The surface covered by the binder lay across loops, helices and strands of the target, a bacterial macro domain-containing protein. It was rich in lysine and arginine, with aromatic and small polar side chains scattered among them. The binder was a 67-residue miniprotein of two helices joined by a loop.

Target sequence: MVEKVLIGNIFDSKVQTLVNTVNCVGVMGKGLALEFKKQFPEMFKEYEKKCKDGEVRLGQPYLYKHSMYQWILLFPTKDDWRSISKLSDIEGGLLYLKKYYKDWEITSLAVPPLGCGLGALDWRIVGPTLYRHLNALDIPIELFAPQGTPAHELTPEFLANPSQAQLVEDTNGSKSKVEPGFISILEVLRRLEEMPYHWPVGRTVFQKICYFGTLLGLNTGLKFYRASYGPFSSELKTKLTKLSNNGLVSEEKSNNTFRIRVGKTFDDAKKMYADEIIKSEEIIAKLVDLFCRLDREKAEIAATVDFAWRTMKIKHTGKATEEDVLTEVMEWKKHRKPVYDRKEVIQTIHNLAVHRWLDLDPKKHLDECELLEV

Starting binder: MTYEEQIQELLSELLYLEDKIEDYLIKNGVKEGSDENREAIKIGAEAEDIVDAIAEELLELIEKENS

Modelled complex:
């Protein structure tokens, strides 16, 4: 069972076995692994040889028994020292440890924050999962958290059954942290998945959900650009990879279709970000209402209409009209292949205006029949 | 249009192409485990490899331009 969760120097622990996080290519050049190399050069020599022989693999920790001192469990968390960690690979290693730790005669462990240092996983997101795996072992375990982890998030109660996290405006390590706006976007995704006849959310629909969510005020860190198929952000690919590595999303290929679904760590994250979800509930509900009705093509048109409305330059006094927005969209998309169906764009403008996505001049609505009377 | 905006445009077009490959596979009635499914998966995988290679080169260009 995990008896302690602490911040500190793992080498000060008095446990039988220390865990060293390693790559599979035989390098201990930075961080914790470098300190283990300095203190245990013969351990490193064996590790280097095993890497050369292809015997160090993700999901397969192995034990180095020191004759005079603490033992070292080498725990692969990355393929290469340049890689980032995936929670799924770390879980594989923890399951392997659970299977063999008694046979290895391990009687107590000190465990670093697996994958959260150079591996770039977010401890707040993955920590409860790591805790549950380790807490299932029938030995004393000391679990170390990253420097700067709030005291509330070090408690066994929090890690076993997460509650509202202390959201700190931090100054470092922010690249590994998940932006709170993505937790709200994933709640949109979860609600859509519960609907009968919900649309599969692929990468393009996810772009458009993130577009609207970001513009309504969700903190995603994304910047969107005008593009041929609506507003677009290339940064979303990197963000999606981070979400996936932390277990917040899974991409499934089924029937030759990619689906983006909430992942196994989302339920814990939702509890930790409960205040953020409550604060964002109006945005979340509005996104669910919009995207439950849109397929991929309609989502593109909707995002294009909204982006055009927000970025267009109005040449008259007052609010933009539906005709102003239509003109801007059709001009922007005149070279798109295939060209937009003008009737569908008009309908999208009406729908977004009625549902108050757009703030247009209420005195004039486009009518397809009026356009035909030229 | 800035160089960055042009590159974002091209990356958007690549995502659209990926969607069209998926649509093609679905439209041609590909069932998991069938011989038709295996052939369609091969076509899709080859198309994805091409798109990914292009995207990687373009992302490098974006990073080089911004450095």
């Amino acid at each position: 069972m995990v008896e302690k969760v602490l911040i500190g120097n793992i080498f000060d622990s008095k446990v039988q076995t220390l865990v060293n996080t390693v790559n599979c290519v035989g390098v201990m050049g930075k961080g914790l692994a470098l300190e283990f190399k300095k203190q245990f050069p013969e351990m490193f020599k064996e590790y280097e040889k095993k890497c050369k022989d292809g015997e160090v693999r993700l999901g397969q920790p192995y034990l180095y028994k020191h004759s005079m001192y603490q033992w070292i469990l080498l725990f692969p968390t990355k393929d290469d020292w340049r890689s980032i960690s995936k929670l799924s690979d770390i879980e594989g290693g923890l399951l392997y440890l659970k299977k063999y730790y008694k046979d290895w005669e391990i009687t107590s462990l000190a465990v670093p924050p697996l994958g959260c240092g150079l591996g770039a996983l977010d401890w707040r997101i993955v920590g409860p999962t790591l805790y549950r795996h380790l807490n299932a072992l029938d030995i004393p375990i000391e679990l170390f958290a990253p420097q700067g982890t709030p005291a509330h998030e070090l408690t066994p109660e929090f890690l076993a059954n997460p509650s509202q996290a202390q959201l700190v405006e931090d100054t470092n390590g922010s690249k590994s942290k998940v932006e709170p706006g993505f937790i709200s976007i994933l709640e949109v995704l979860r609600r859509l998945e519960e609907m009968p006849y919900h649309w599969p959310v692929g990468r393009t629909v996810f772009q458009k959900i993130c577009y609207f969510g970001t513009l309504l005020g969700l903190n995603t860190g994304l910047k969107f650009y005008r593009a041929s198929y609506g507003p677009f952000s290339s940064e979303l690919k990197t963000k999606l990879t981070k979400l996936s590595n932390n277990g917040l999303v899974s991409e499934e290929k089924s029937n030759n279709t990619f689906r983006i679904r909430v992942g196994k760590t989302f339920d814990d994250a939702k509890k930790m970000y409960a205040d953020e979800i409550i604060k964002s509930e109006e945005i979340i509900a509005k996104l669910v209402d919009l995207f439950c009705r849109l397929d991929r093509e309609k989502a593109e048109i909707a995002a294009t209409v909204d982006f055009a409305w927000r970025t267009m330059k109005i040449k008259h006094t007052g609010k933009a009209t539906e005709e102003d927005v239509l003109t801007e969209v059709m001009e922007w998309k005149k070279h798109r292949k295939p060209v937009y169906d003008r009737k569908e764009v008009i309908q999208t403008i009406h729908n977004l205006a009625v549902h108050r996505w757009l703030d247009l001049d209420p005195k004039k609505h486009l009518d397809e029949c009026e356009l035909l009377e030229v | 249009m800035t160089y960055e905006e042009q590159i974002q445009e091209l990356l958007s077009e690549l995502l659209y192409l990926e969607d069209k490959i998926e649509d093609y596979l679905i439209k041609n009635g590909v069932k998991e485990g069938s011989d038709e499914n295996r052939e369609a998966i091969k076509i899709g995988a080859e198309a994805e490899d091409i798109v990914d290679a292009i995207a990687e080169e373009l992302l490098e260009l974006i990073e080089k331009e911004n450095s």

All structures and binding effects described here were computed rather than measured, and they may be mistaken. Every substitution was made in the binder, on the running best at that point.

## Variant 1: Q8N

In silico, the Q8N variant's affinity declined relative to the starting design. The substitution shortened an amide side chain in helix 1 by one carbon. Neither design could be placed reliably on the target, so contacts offered no explanation. Asparagine generally suits helices less well than glutamine, which may have contributed. Q8 stayed.

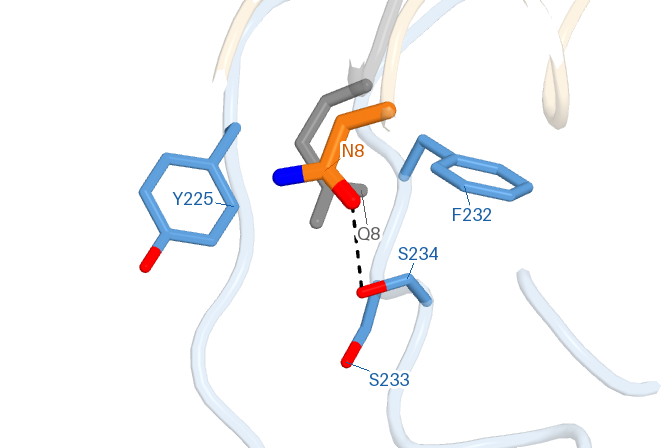
Q8N near target Y225, F232 and S234, with the old side chain gray, the new one orange and the target's residues blue. Dashes in these pictures mark polar contacts in a single prediction; the text follows the consensus of the predictions, so the two can differ.

## Variant 2: L15Y

The predicted binding outcome for L15Y, with the running best as the point of comparison, was a large gain. With leucine at this helix 1 position, the binder had lacked a well-defined pose. It now had one, with Y15 lying against target R203 and F232. A tyrosine ring can pack with both an arginine and another aromatic ring, so it plausibly supplied an anchor that leucine could not. This variant became the running best.

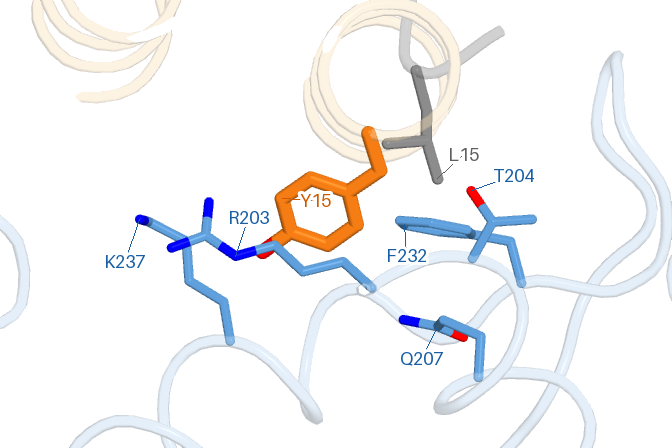
L15Y with target R203, Q207 and F232.

## Variant 3: Y16S and E56D

Together, Y16S and E56D were predicted to impair binding severely. Y16, in helix 1, had rested against target Y229, while E56, in helix 2, had made no consistent contact. The variant could no longer be placed with confidence. Removing the ring was a likely cause, although aspartate may also have weakened helix 2. Neither substitution was kept.

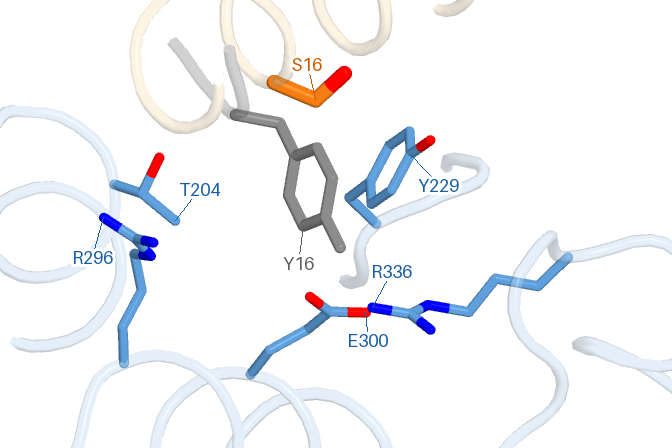
Y16S with target T204, Y229 and R296.

## Variant 4: E48D

E48D left the design a weaker predicted binder. The binder's E48, in helix 2, had formed salt bridges with target R203, K237 and K253. Aspartate kept those with R203 and K253 but lost K237, and the binder's E18 also stopped packing against R203. Since the charge was unchanged, the shorter reach was the likely problem. Glutamate was retained.

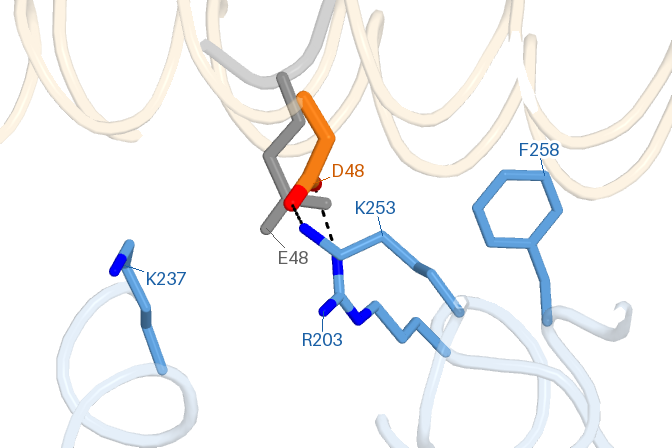
E48D with target R203, K237 and K253.

## Variant 5: K20D and N37S

The computed affinity conferred by K20D with N37S trailed that of the running best by a wide margin. K20, in helix 1, had sat close to the like charge of target R296, so an acid there might have seemed attractive. N37, in helix 2, had hydrogen-bonded to the backbone of target N256. The variant had no reliable pose. Serine may have been too short to preserve that bond, but the two effects could not be separated, and both substitutions were dropped.

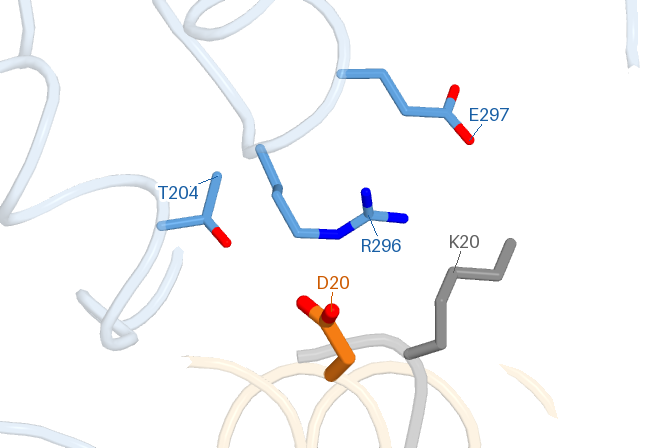
K20D laid onto the earlier design's pose, with target T204, R296 and E297.

## Variant 6: D52Q and E60L

In silico, affinity fell below the running best with D52Q and E60L, both in helix 2. D52 had formed a salt bridge with target K237. Neutral Q52 only packed against that lysine, and hydrogen-bonded to the backbone of target S234. Position 60 had no lasting contact in either form. The binder shifted, and its D49 took up a bridge to K237, but L11, E18 and D19 each lost a packing contact. The new interactions apparently did not repay those losses, and the pair was set aside.

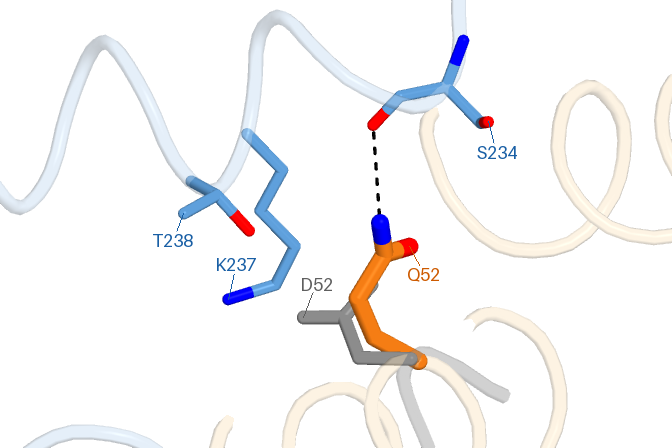
D52Q with target S234, K237 and T238, the old binder laid onto the new pose.

## Variant 7: L11F and Y16H

Against the running best, the modelled binding outcome for L11F with Y16H was a gain. Both lay in helix 1, and both kept their target partners: F232, S234 and K237 for position 11, and Y229 for position 16. Nearby, the binder's Q8 gained a hydrogen bond to target S234, and its E9 settled against S228. Phenylalanine may have filled its site more fully while histidine preserved a ring beside Y229, but neither could be credited alone. Both were carried forward.

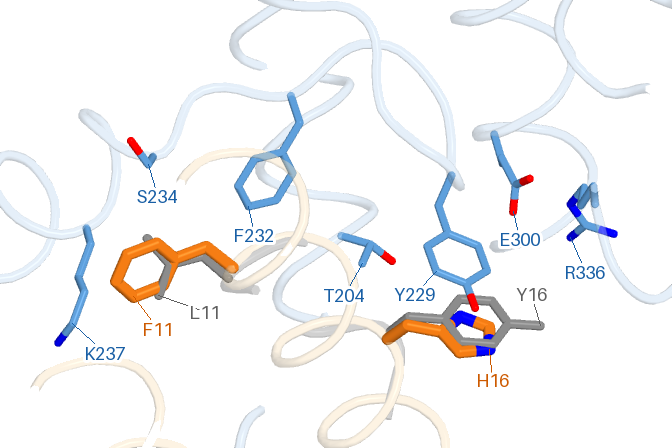
L11F and Y16H with target Y229, F232, S234 and K237.

## Variant 8: E32D

E32D was expected to impair binding greatly. E32, in the binder's loop, had formed a salt bridge with target R261, whereas aspartate merely packed against N256. Helix 1 suffered too: E18 left target F258, D19 lost its hydrogen bond to the R203 backbone, and E22 lost its bond to T257. The longer acid had probably tethered the loop and helped to seat the neighbouring helix. E32 stayed.

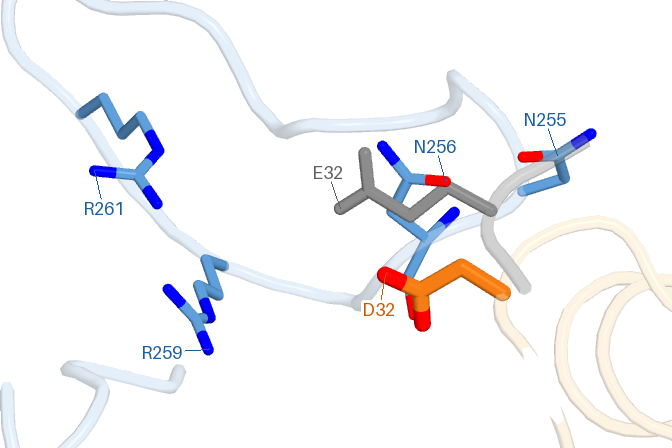
E32D with target N256, R259 and R261.

## Variant 9: E18F and E32A

E18F with E32A left the design a far weaker binder in the predictions. E18, in helix 1, had paired with target R203 and packed against F258, while the loop's E32 had paired with R261. With both acids gone, no dependable pose emerged. Because merely shortening E32 had already been costly, the result said little about phenylalanine at position 18. Both glutamates were retained.

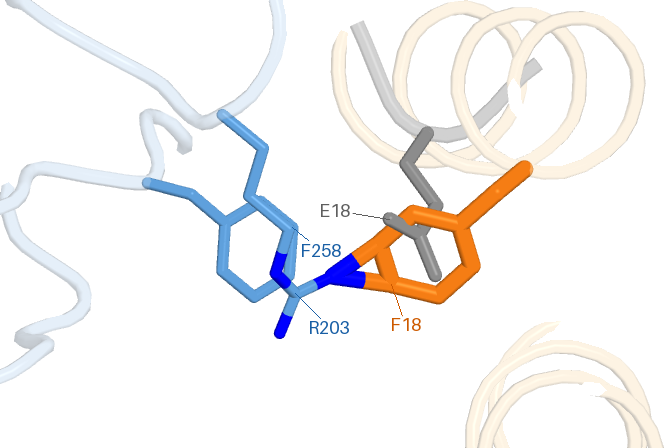
E18F with target R203 and F258.

## Variant 10: I41A

The predicted affinity conferred by I41A far exceeded that of the running best. I41, in helix 2, had packed against target N256, T257 and F258. With alanine the binder moved, and A41 only grazed target V25 and W81. The binder's F11 exchanged K237 for L118, its E18 exchanged F258 for W81, and its E22 gained a salt bridge with R82.

The bulky isoleucine may have held the binder away from this arrangement, and alanine also favors helix formation. A residue in contact with the target was thus not necessarily helping. I41A joined the running best.

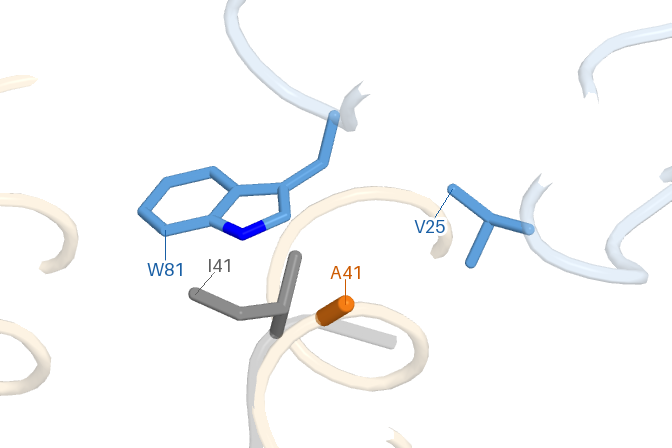
I41A with target V25 and W81, the old binder laid onto the new pose.

## Variant 11: I62L

In silico, I62L lowered affinity relative to the running best. Neither side chain, near the end of helix 2, made steady contact with the target. The binder's distant K42 lost its packing against target V25, but the contacts did not reveal why. Isoleucine stayed.

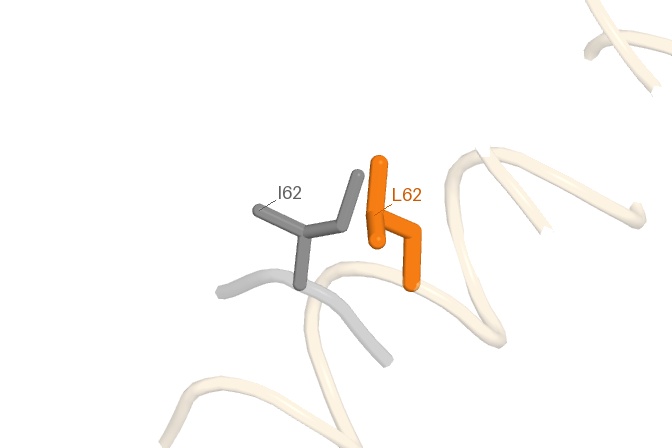
I62L, with no target residue close enough to be drawn.

## Variant 12: D19Y and L59F

The computed binding outcome for D19Y with L59F was a loss against the running best. D19, in helix 1, had hydrogen-bonded to target T204 and formed a salt bridge with R296. Tyrosine kept only the packing against R296, although the binder's E22 picked up a bridge to it. In helix 2, F59 touched target L118 as leucine had, while the binder's F11 lost that contact. Lost polar interactions or crowding around L118 could each have been responsible. Neither substitution was kept.

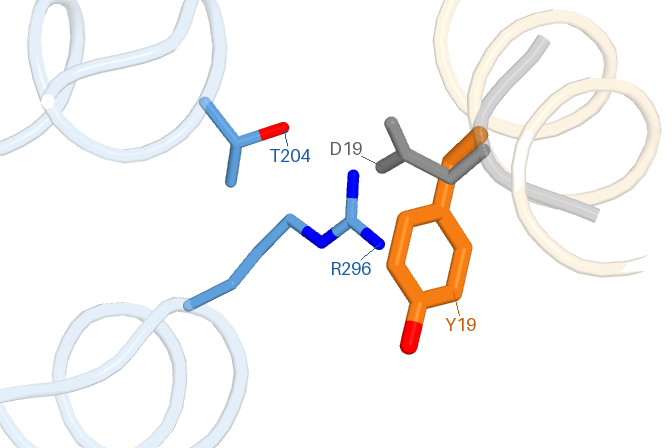
D19Y with target T204 and R296.

## Variant 13: R38W

R38W made no appreciable difference to predicted binding. R38, in helix 2, had packed against target K52. Tryptophan kept that contact, added packing against the target's E48 and hydrogen-bonded to the backbone of target V25. These extra contacts brought no clear benefit, suggesting a tolerant position. The running best kept arginine.

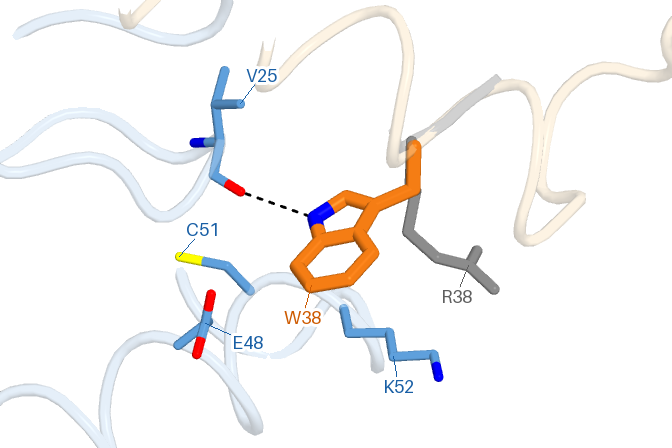
R38W with target V25, E48 and K52.

## Variant 14: G44F and D49Q

G44F with D49Q, both in helix 2, left the design a weaker binder as modelled. G44 had lightly brushed target W81. D49 had hydrogen-bonded to the backbone of target G29 and packed against G29 and K30. Neither replacement held a steady contact, and the binder's F11, Y15 and E18 lost their packing against target L118, Q207 and W81, respectively. Added bulk at 44 or the missing acid at 49 may have unseated the binder. Both substitutions were dropped.

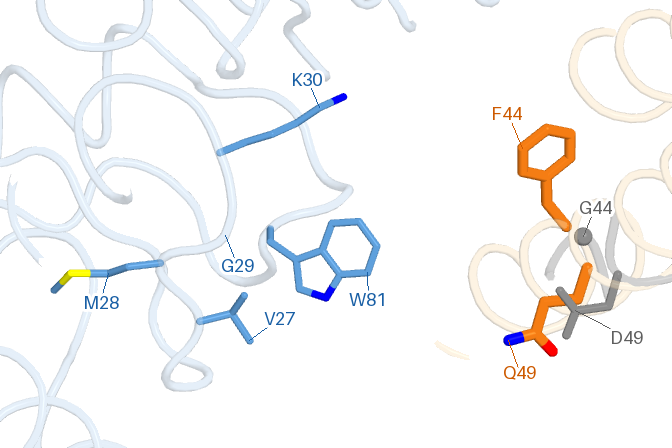
G44F and D49Q with target G29, K30 and W81.

## What the predictions favored

The best design overall was variant 10, carrying L11F, L15Y, Y16H and I41A. It had a confidently modelled interface and was predicted to bind far better than the start.

Final binder: MTYEEQIQELFSELYHLEDKIEDYLIKNGVKEGSDENREAAKIGAEAEDIVDAIAEELLELIEKENS

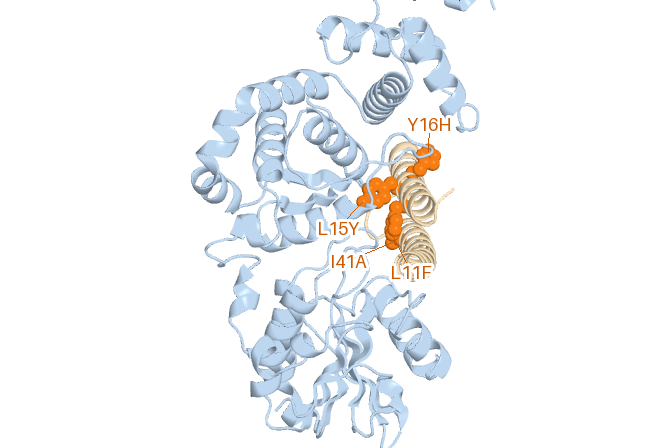
The whole final complex, with the target pale blue, the binder pale orange and the side chains that differ from the start as orange spheres.

The predictions favored a cluster of rings on helix 1: Y15 against target R203, Q207 and F232, F11 against L118, F232 and S234, and H16 against Y229. Only Y15 was tested alone. They also favored a small side chain at position 41, the other substitution whose benefit was isolated.

Around these positions, binder acids matched the target's positive charges. E18 paired with R82 and R203, E22 with R82, D19 and D23 with R296, E48 with K78 and K237, and D52 with K30. The binder's Q8 hydrogen-bonded to target S234, its D49 to the G29 backbone, and its E32 and N37 to N256. Position 38 accepted either arginine or tryptophan.

The predictions argued against shortening Q8, E32 or E48, although those tests preceded the final pose, and against leucine at 62. With less certainty, since the substitutions came in pairs, they also discouraged losing the ring at 16, shortening N37, adding bulk at 44 or 59, and removing the acids at 18, 19, 49 or 52.